# Mutations in an Antibody Fv Against a CbbQ/NirQ/NorQ C-terminal Domain Protein

Target, a CbbQ/NirQ/NorQ C-terminal domain-containing protein: MLNEAFLERFPVTFEQEYPSTSIEQKILSKLCSDADFCKRLADWADIIRKTFYDGGIEEIISTRRLVHIVRAYNIFGDKAKAIQVCVNRFDDETKQAFLELYDKVDADFVMPVDETPTV

Starting binder, an antibody Fv with heavy (VH) and light (VL) chains: VH: QVQLQESGAEVMKPGASVKISCKATGYTFTDYYMEWVKQRPGHGLEWIGEINPENGGTYYNEKFKGKATFTADTSSNTAYMQLSSLTSEDSAVYYCARELESEPYWGQGTTLTVSS VL: DIELTQSPATLSVTPGDSVSLSCRASQSVGMVLHWYQQKSHESPRLLIKYGKKLASGIPSRFSGSGSGTDFTLSINSVETEDFGMYFCQQDELLTVTFGGGTKLEIK

The two are predicted to dock like this:
């Protein structure tokens, strides 16, 4: 998880220009009863936005996109699947970066591995 | 490449219903939301809502709830919007668009004229 | 809903002029604001995404700046092909909204 020292490196105007993670979490919680997942998604999007501001990533994840993830989660019942479907539409570099950042905000997260050998 | 082909222009009487189609080619239809947008002269662009073709889930702008109904046919890769109880205020160009957030592709637009 | 207010409504310029178009949001949209061009009888065309990132195939005379509530689209040395309508769009929150547009026309 990001700490207060990291957040202090960003200017005050940066923080005022984004919805707070608590507001975003509240929006997601209206659509999803898994409060921990909603918090992780909001934290994830916040890190992505800060990384985009620093020039490390070429894309961001909007609140509306997080709503799409939650809606997919409600159908699949699988957090990893819901996140993967959302990020699969980005190029491989962006997708990998987004997945690595999610892993940092969710210590219990395990990416699904689907290996079904035919032999 | 990616193309969204909308159905042709329509002239309708008040009180009728119309169904506008949007046929998608050049990409996996179920991987992307389909969005619908209304454009009237003097009123700009208005987002009507969206459908997820994978599961049929729909989300509407409150202004258009009860007016618009979205469906999608994954066997023909075609999204549909039905507009009911037409009035002159429904006269507009209607666009389908593939996901307005990232790299949107737009249909050519369908002109609807509702005349009394 | 988030309201996007574009100004001016119309800009009349001569080719070669440089212009700036404004889009103001009623509440913060972070960086999730996009700019479109629309010419007569055509669908909208994405110019700028995330307030500042030039879309594929868009000439570098177009640029975007701003974040939060105040955004600007700039065109350095307007060309005849640039005349048309310009819209901003946000999709940060639950709904998608568009600005009313700025018409760029020849003087």
């Amino acid at each position: 998880m990001l700490n207060e020292a990291f957040l202090e490196r960003f200017p005050v105007t940066f923080e005022q220009e984004y919805p707070s993670t608590s507001i975003e979490q509240k929006i997601l919680s209206k659509l999803c009863s898994d409060a921990d997942f909603c918090k992780r998604l909001a934290d994830w999007a916040d890190i992505i936005r800060k990384t985009f501001y620093d020039g490390g990533i070429e894309e961001i994840i909007s609140t509306r996109r997080l709503v799409h993830i939650v809606r997919a989660y409600n159908i699949f019942g699988d957090k990893a699947k819901a996140i993967q479907v959302c990020v699969n539409r980005f190029d491989d570099e962006t997708k990998q970066a987004f997945l690595e950042l999610y892993d940092k905000v969710d210590a219990d997260f395990v990416m699904p591995v689907d290996e079904t050998p035919t032999v | 490449q990616v193309q969204l082909q909308e159905s042709g222009a329509e002239v309708m009487k008040p009180g009728a219903s119309v169904k506008i189609s949007c046929k998608a080619t050049g990409y996996t239809f179920t991987d992307y939301y389909m969005e619908w947008v209304k454009q009237r002269p003097g009123h700009g662009l208005e987002w009507i809502g969206e459908i997820n073709p994978e599961n049929g889930g729909t989300y509407y702008n409150e202004k258009f709830k009860g007016k618009a109904t979205f469906t999608a046919d994954t066997s023909s890769n075609t999204a549909y919007m039905q507009l009911s109880s037409l009035t002159s205020e429904d006269s507009a160009v209607y666009y389908c668009a593939r996901e307005l957030e990232s790299e949107p592709y737009w249909g050519q637009g369908t002109t609807l004229t509702v005349s009394s | 809903d988030i309201e996007l207010t574009q100004s001016p409504a119309t800009l009349s310029v001569t080719p070669g002029d440089s212009v700036s178009l404004s889009c103001r949001a009623s509440q913060s949209v972070g960086m999730v604001l996009h700019w479109y061009q629309q010419k007569s009888h055509e669908s909208p065309r994405l110019l700028i995404k995330y307030g500042k990132k030039l879309a594929s195939g868009i000439p570098s005379r177009f640029s975007g700046s701003g974040s939060g509530t105040d955004f600007t689209l700039s065109i350095n040395s307007v060309e005849t092909e640039d005349f048309g309508m310009y819209f901003c769009q946000q999709d940060e929150l639950l709904t998608v909204t568009f600005g009313g547009g700025t018409k760029l026309e020849i003087k």

The site is mostly helical and strongly charged. Arginines R49, R64, R65, R71 and R89 supply positive charge, while E17, E58 and E59 sit in loops. Between them lie greasy residues such as F52, I60, V67 and I75. At the start, acids on the heavy chain face the arginines, and light-chain lysines and a tyrosine face E58 and E59.

Binder residues carry the prefix H: or L:, and residues without a prefix belong to the target. Numbering runs sequentially along each chain. All structures and outcomes here are computed by a prediction model, not measured, and may not reflect real binding. Each design is compared with the template, meaning the best design so far.

## H:E50R + H:E101T + L:V96S

What happens when CDR-H2 swaps an acid for a base, CDR-H3 swaps an acid for a small polar residue, and CDR-L3 trims a valine to serine?

The design underperforms the template by a wide margin in silico, so the template stays. H:E50 had salt bridges with R64 and R71 and a hydrogen bond to H68. H:E101 paired with R65 and bonded to S62, and L:V96 packed against R64. The model finds no reliable arrangement for the variant. Placing an arginine among arginines probably contributes, but the three mutations can't be separated.

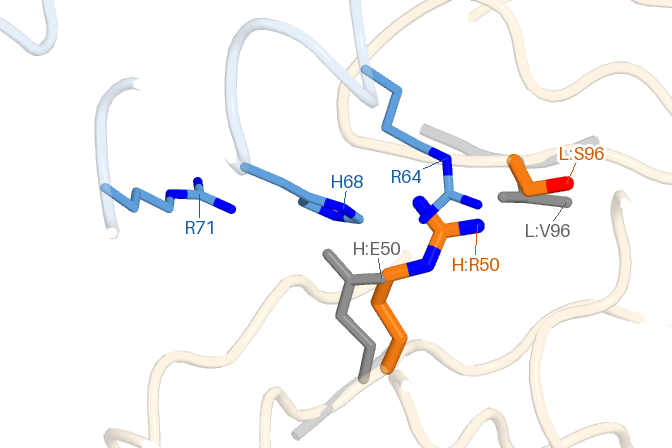
H:E50R and L:V96S (orange) over the old side chains (gray), laid onto the earlier design's pose, with target R64, H68 and R71 in blue. These views use one predicted model apiece and draw its polar contacts as dashes; some don't hold up in repeat predictions, and the text doesn't count them.

## L:D91L

Can CDR-L3 give up an aspartate for a leucine?

Predicted affinity is higher, and this design becomes the template. L:D91 made a salt bridge with R64. L:L91 has no such charge, and only its backbone bonds to S62. Meanwhile H:E101 gains a salt bridge with R64. One likely reading is that R64, already faced by heavy-chain acids, can spare this one.

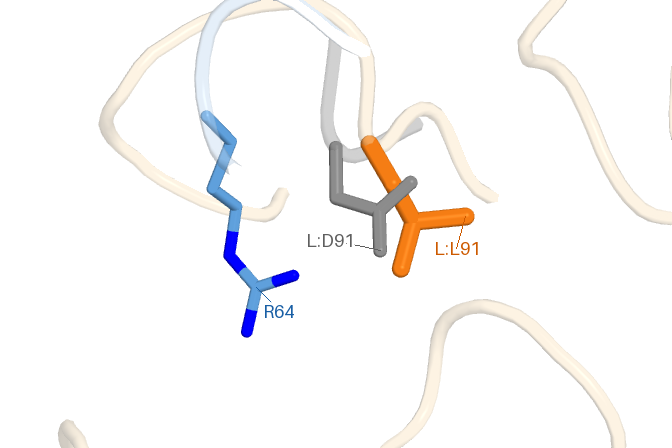
L:D91L near target R64.

## H:Y33E

What if a CDR-H1 tyrosine becomes a glutamate?

The mutation is predicted to be harmless but no gain, and the template is kept. H:Y33 packed on H68 and R89. H:E33 still packs on H68, adds a hydrogen bond to it, and forms salt bridges with R65 and R89. In exchange, packing on R89 is lost, both here and from H:E99. The new charge pairs and the lost packing may roughly cancel.

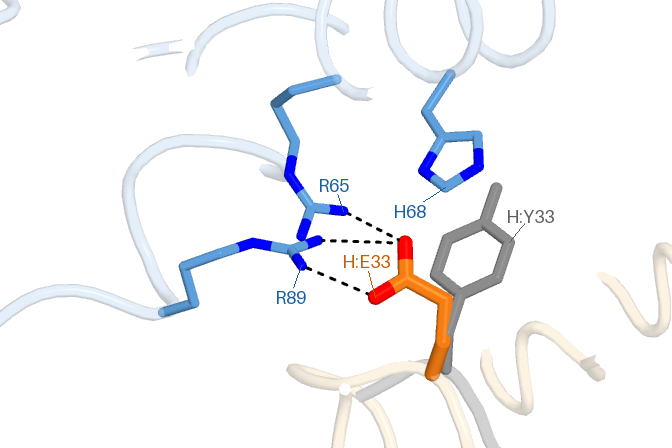
H:Y33E with target R65, H68 and R89.

## H:E99K + H:E101Y

How does CDR-H3 fare with a lysine and a tyrosine in place of its two glutamates?

This pair is predicted to diminish binding severely, and the template does not change. H:E99 had salt bridges with R65 and R89, while H:E101 paired with R64 and R65 and bonded to S62. No dependable pose emerges for the variant. Losing two acids and adding a positive charge beside arginines plausibly hurts, though the share of each mutation is unknown.

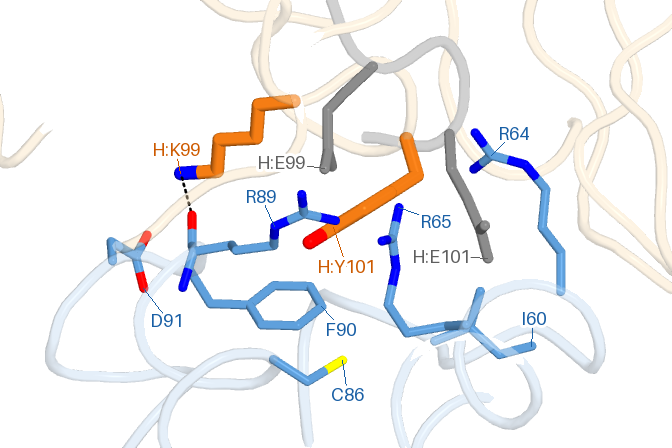
H:E99K and H:E101Y with target I60, R64, R65, C86, R89, F90 and D91.

## H:Y33E + H:N55I + L:E92Q

Does the CDR-H1 glutamate do more when CDR-H2 gains an isoleucine and CDR-L3 trades glutamate for glutamine?

It outperforms the template in silico and replaces it. H:E33 makes the same contacts as when tried alone. H:I55 packs on F76 as well as I75, a natural match of greasy surfaces. L:Q92 gives up a salt bridge with R49 but also leaves an unfavorable closeness to E24. It keeps its hydrogen bonds with T63 and packs on Y18. Since H:Y33E alone made little difference, the gain probably needs one or both of the other mutations.

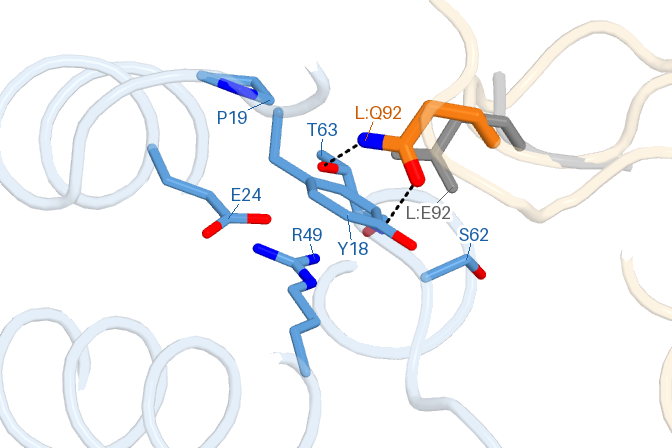
L:E92Q with target Y18, P19, E24, R49, S62 and T63.

## H:Y32S + L:K49M

Are a CDR-H1 tyrosine and a light-chain framework lysine needed, or will serine and methionine serve?

Predicted affinity hardly moves, so the template remains. H:Y32 packed on R89 and bonded to its backbone, and H:S32 is left with only slight contact. L:K49 had a salt bridge with E59, which the uncharged L:M49 cannot make. New contacts arise nearby, including a hydrogen bond from H:S102 to E59, and may compensate.

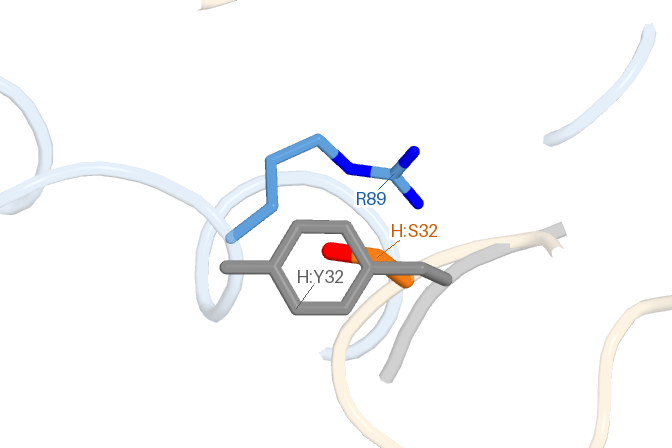
H:Y32S with target R89.

## L:G30R

What does a long, charged side chain do in place of a CDR-L1 glycine?

The mutation is predicted to be harmful, and the template carries on unchanged. L:G30 paired backbone to backbone with E17. L:R30 packs on E17 and Y18 and reaches a salt bridge with E24, but it also sits near the like-charged R49. Hydrogen bonds from L:S28 and L:S67 to E17 disappear. The bulk of arginine probably disturbs a close fit.

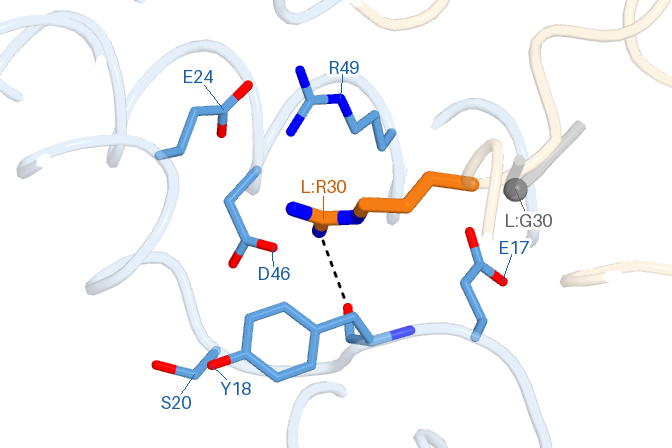
L:G30R with target E17, Y18, S20, E24, D46 and R49.

## H:E33D + L:S28G + L:K53P

Can three contact residues, in CDR-H1, CDR-L1 and CDR-L2, all become smaller or more rigid?

The predicted outcome is level with the template, which stays in place. H:D33 keeps salt bridges with R65 and R89 but loses H68. L:G28 gives up the side-chain bond to the backbone of E17, and L:P53 loses the salt bridge with E58 while still packing on F52. The retained acid at H:33 may help, but offsetting effects can't be ruled out.

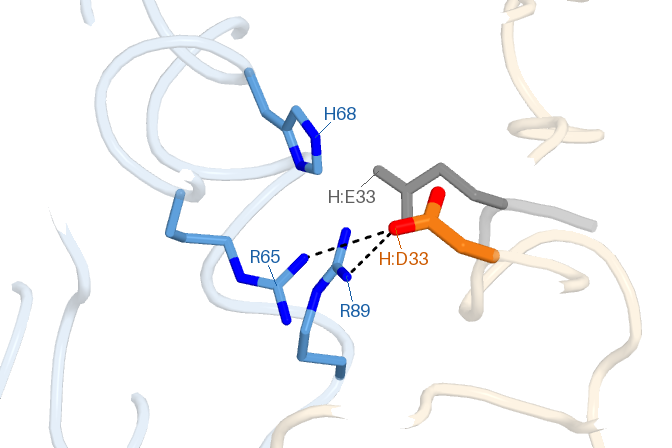
H:E33D with target R65, H68 and R89.

## H:E54L + H:E99D

What follows from a leucine for glutamate in CDR-H2 and a shorter acid in CDR-H3?

The pair is predicted to boost binding, and this design is the new template. H:E54 had only glancing contact with F76, whereas H:L54 packs on V85, greasy against greasy. H:D99 preserves both salt bridges, with R65 and R89. The contacts fit the gain, but they don't show which mutation supplies it.

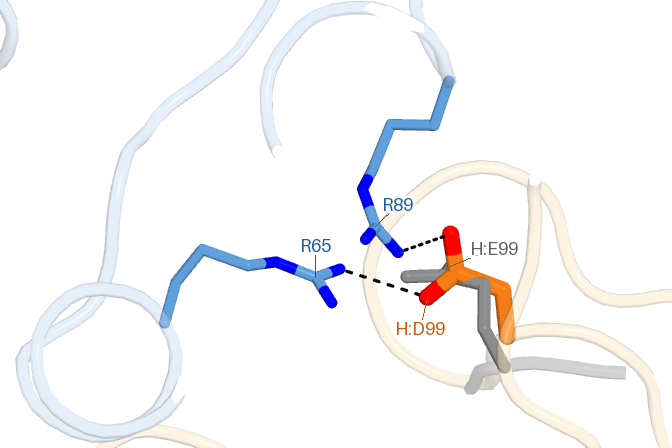
H:E99D with target R65 and R89.

## L:S28L + L:L93M + L:V96L

Is there room for greasier or larger side chains in CDR-L1 and CDR-L3?

Taken together they are predicted to be neutral, and the template holds. L:L28 loses the bond to the backbone of E17 but packs on Q16, E17 and Y18. L:M93 still packs on T63, and L:L96 still packs on R64. Added packing may offset the lost hydrogen bond.

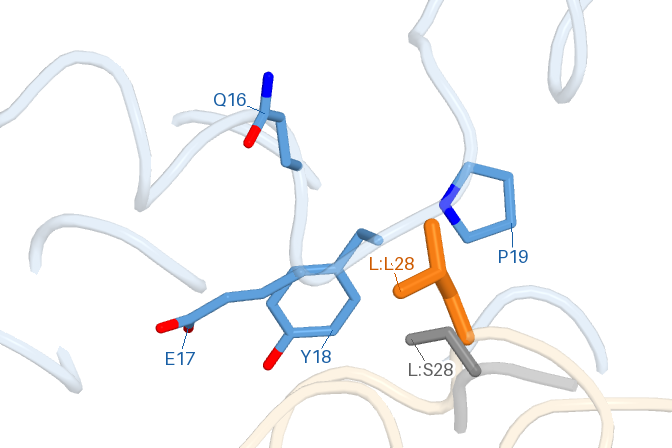
L:S28L with target Q16, E17, Y18 and P19.

## H:E33D + H:L54F + H:D99Q

What if CDR-H1 gets a shorter acid, CDR-H2 a larger aromatic, and CDR-H3 an uncharged amide?

Predicted affinity is far lower, and the template is retained. H:D33 keeps its salt bridge with R65 but not R89. H:F54 gains packing on F76 and K81 while holding V85. H:Q99 replaces two salt bridges with hydrogen bonds to R65 and R89. The loss of negative charge at H:99 is a reasonable suspect, since H:E33D was tolerated in an earlier combination, but it isn't isolated.

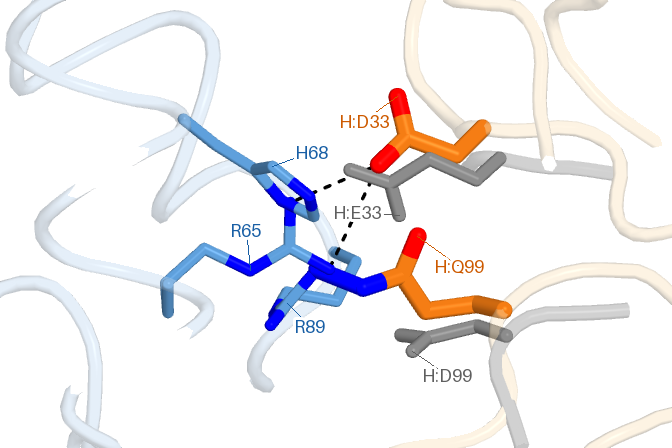
H:E33D and H:D99Q with target R65, H68 and R89.

## H:D31Y

Does a tyrosine at the edge of CDR-H1 find anything to hold?

It does, yet the prediction stays essentially flat and the template stands. H:D31 only grazed N88 and R89. H:Y31 packs on N88 and bonds to T116. The contacts don't explain why this adds so little.

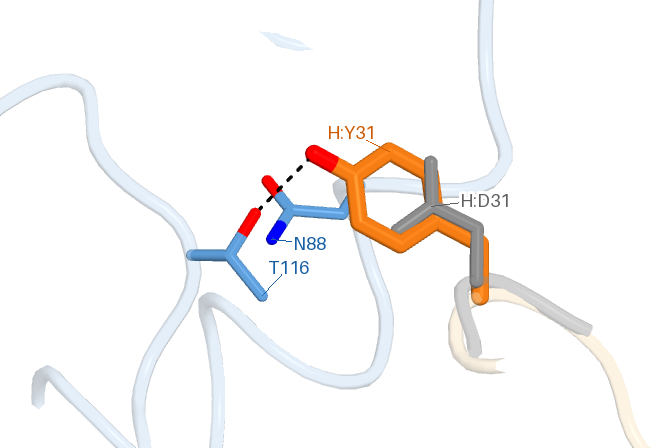
H:D31Y with target N88 and T116.

## H:L54Q

Does CDR-H2 need its leucine, or will a polar glutamine do?

Glutamine is predicted to be about as good, so there is no new template. H:L54 packed on V85, and H:Q54 makes only slight contact there. This greasy contact is apparently not decisive by itself.

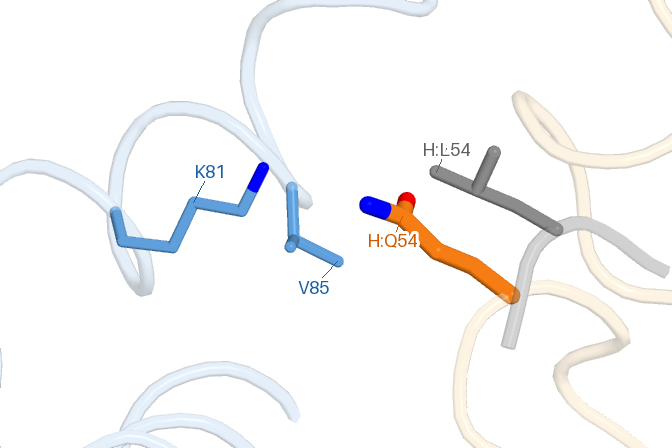
H:L54Q with target K81 and V85.

## L:Y50K + L:K52R + L:L94F

Can CDR-L2 turn more basic while CDR-L3 takes on a phenylalanine?

This design underperforms in silico, leaving the template as it was. L:Y50 packed on F52, E59 and I60 and bonded to E59, and L:K52 packed on F52. Neither replacement keeps a steady contact. L:F94 packs on L7, R64 and V67, but the whole pose shifts: H:D99 loses its salt bridge with R65, and H:E101 no longer packs on R65. Losing the aromatic at L:50 may matter, though the mutations came together.

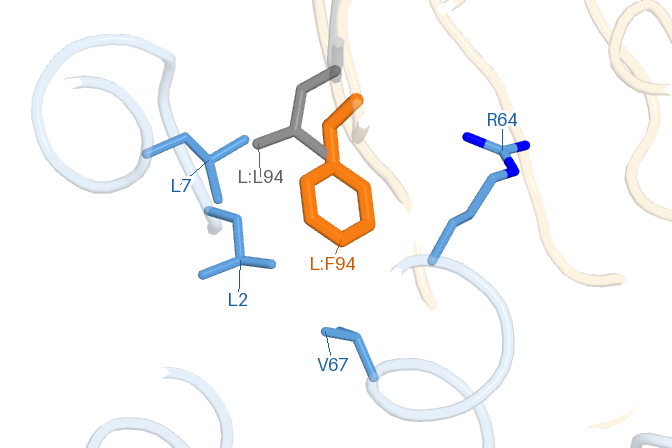
L:L94F with target L2, L7, R64 and V67, the old binder laid onto the new pose.

## H:Y59W + H:S102N + L:V29A

Do a bigger aromatic in CDR-H2, an amide in CDR-H3 and a smaller residue in CDR-L1 improve the fit?

Together they are predicted to be harmful, and the template survives. H:W59 keeps R71 and adds V67, while H:N102 bonds to R65 and packs on R89 and F90. L:A29 loses its faint contacts, H:I55 no longer packs on F76, and L:Q92 loses packing on Y18. Contacts are both won and lost, so they don't settle the cause.

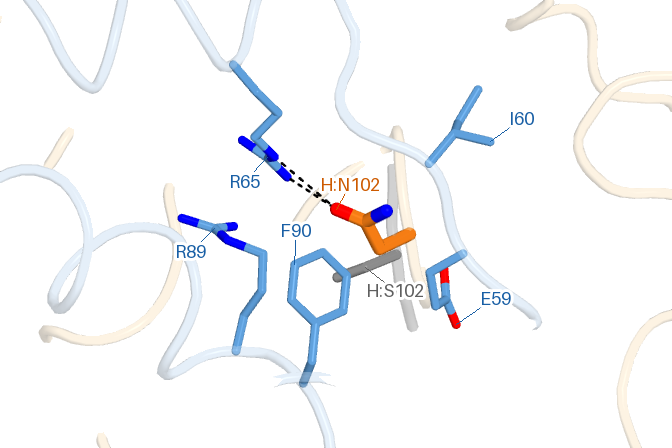
H:S102N with target E59, I60, R65, R89 and F90.

## L:K49R

Does it matter which base sits at this framework position?

Apparently not: the swap is predicted to be harmless, without improvement, and the template is unchanged. L:R49 forms the same salt bridge with E59 as L:K49, as expected when positive charge is conserved.

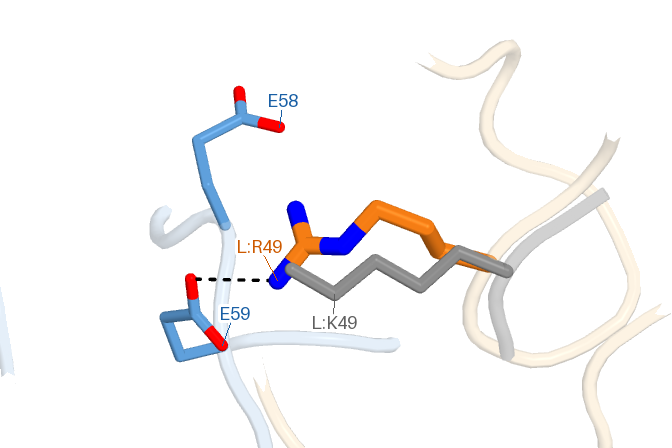
L:K49R with target E58 and E59.

## The Resulting Design

The best design overall is the template set by H:E54L + H:E99D. It also carries L:D91L, H:Y33E, H:N55I and L:E92Q, and its predicted affinity is far higher than that of the starting binder.

Final binder: VH: QVQLQESGAEVMKPGASVKISCKATGYTFTDYEMEWVKQRPGHGLEWIGEINPLIGGTYYNEKFKGKATFTADTSSNTAYMQLSSLTSEDSAVYYCARDLESEPYWGQGTTLTVSS VL: DIELTQSPATLSVTPGDSVSLSCRASQSVGMVLHWYQQKSHESPRLLIKYGKKLASGIPSRFSGSGSGTDFTLSINSVETEDFGMYFCQQLQLLTVTFGGGTKLEIK

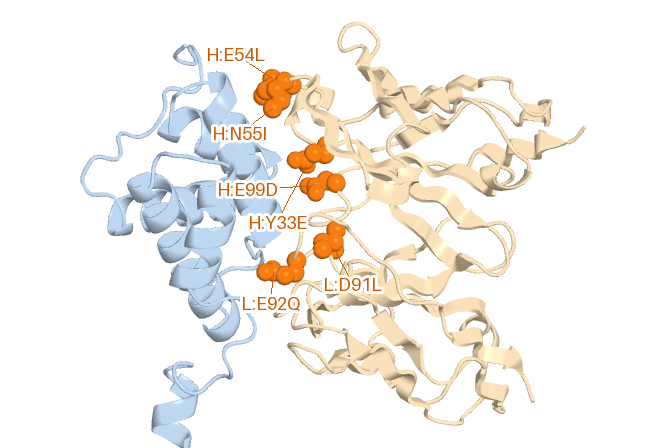
The whole final complex, with the target in pale blue, the binder in pale orange, and side chains that differ from the start as orange spheres.

## What This Target Wants From a Binder

The predictions favor a heavy chain that brings acids to the arginines. H:E33, H:E35, H:E50, H:D99 and H:E101 together face R64, R65 and R89. Designs that replaced acids at H:50, H:99 or H:101 with neutral or basic residues all fell far behind in silico, though always in combinations. Aspartate serves at H:99, and H:33 tolerates tyrosine, glutamate or aspartate. More acid isn't always better: L:D91 gave way to leucine with a predicted gain.

Greasy side chains suit the patch around I75, F76 and V85. H:I55 arrived in a favorable combination, and H:L54 did too, but glutamine at H:54 scarcely changes the prediction.

On the light chain, a small residue is favored at L:30, where arginine alone was predicted to hurt. L:Y50, which touches F52, E59 and I60, is worth keeping, although its loss was tested only alongside other changes. L:Q92 holds T63 without an extra charge. A base at L:49 pairs with E59, but methionine was tolerated there in combination, so that salt bridge looks optional.

The main things to avoid are positive charge facing the arginines, bulk at L:30, and the assumption that a new contact must raise predicted affinity.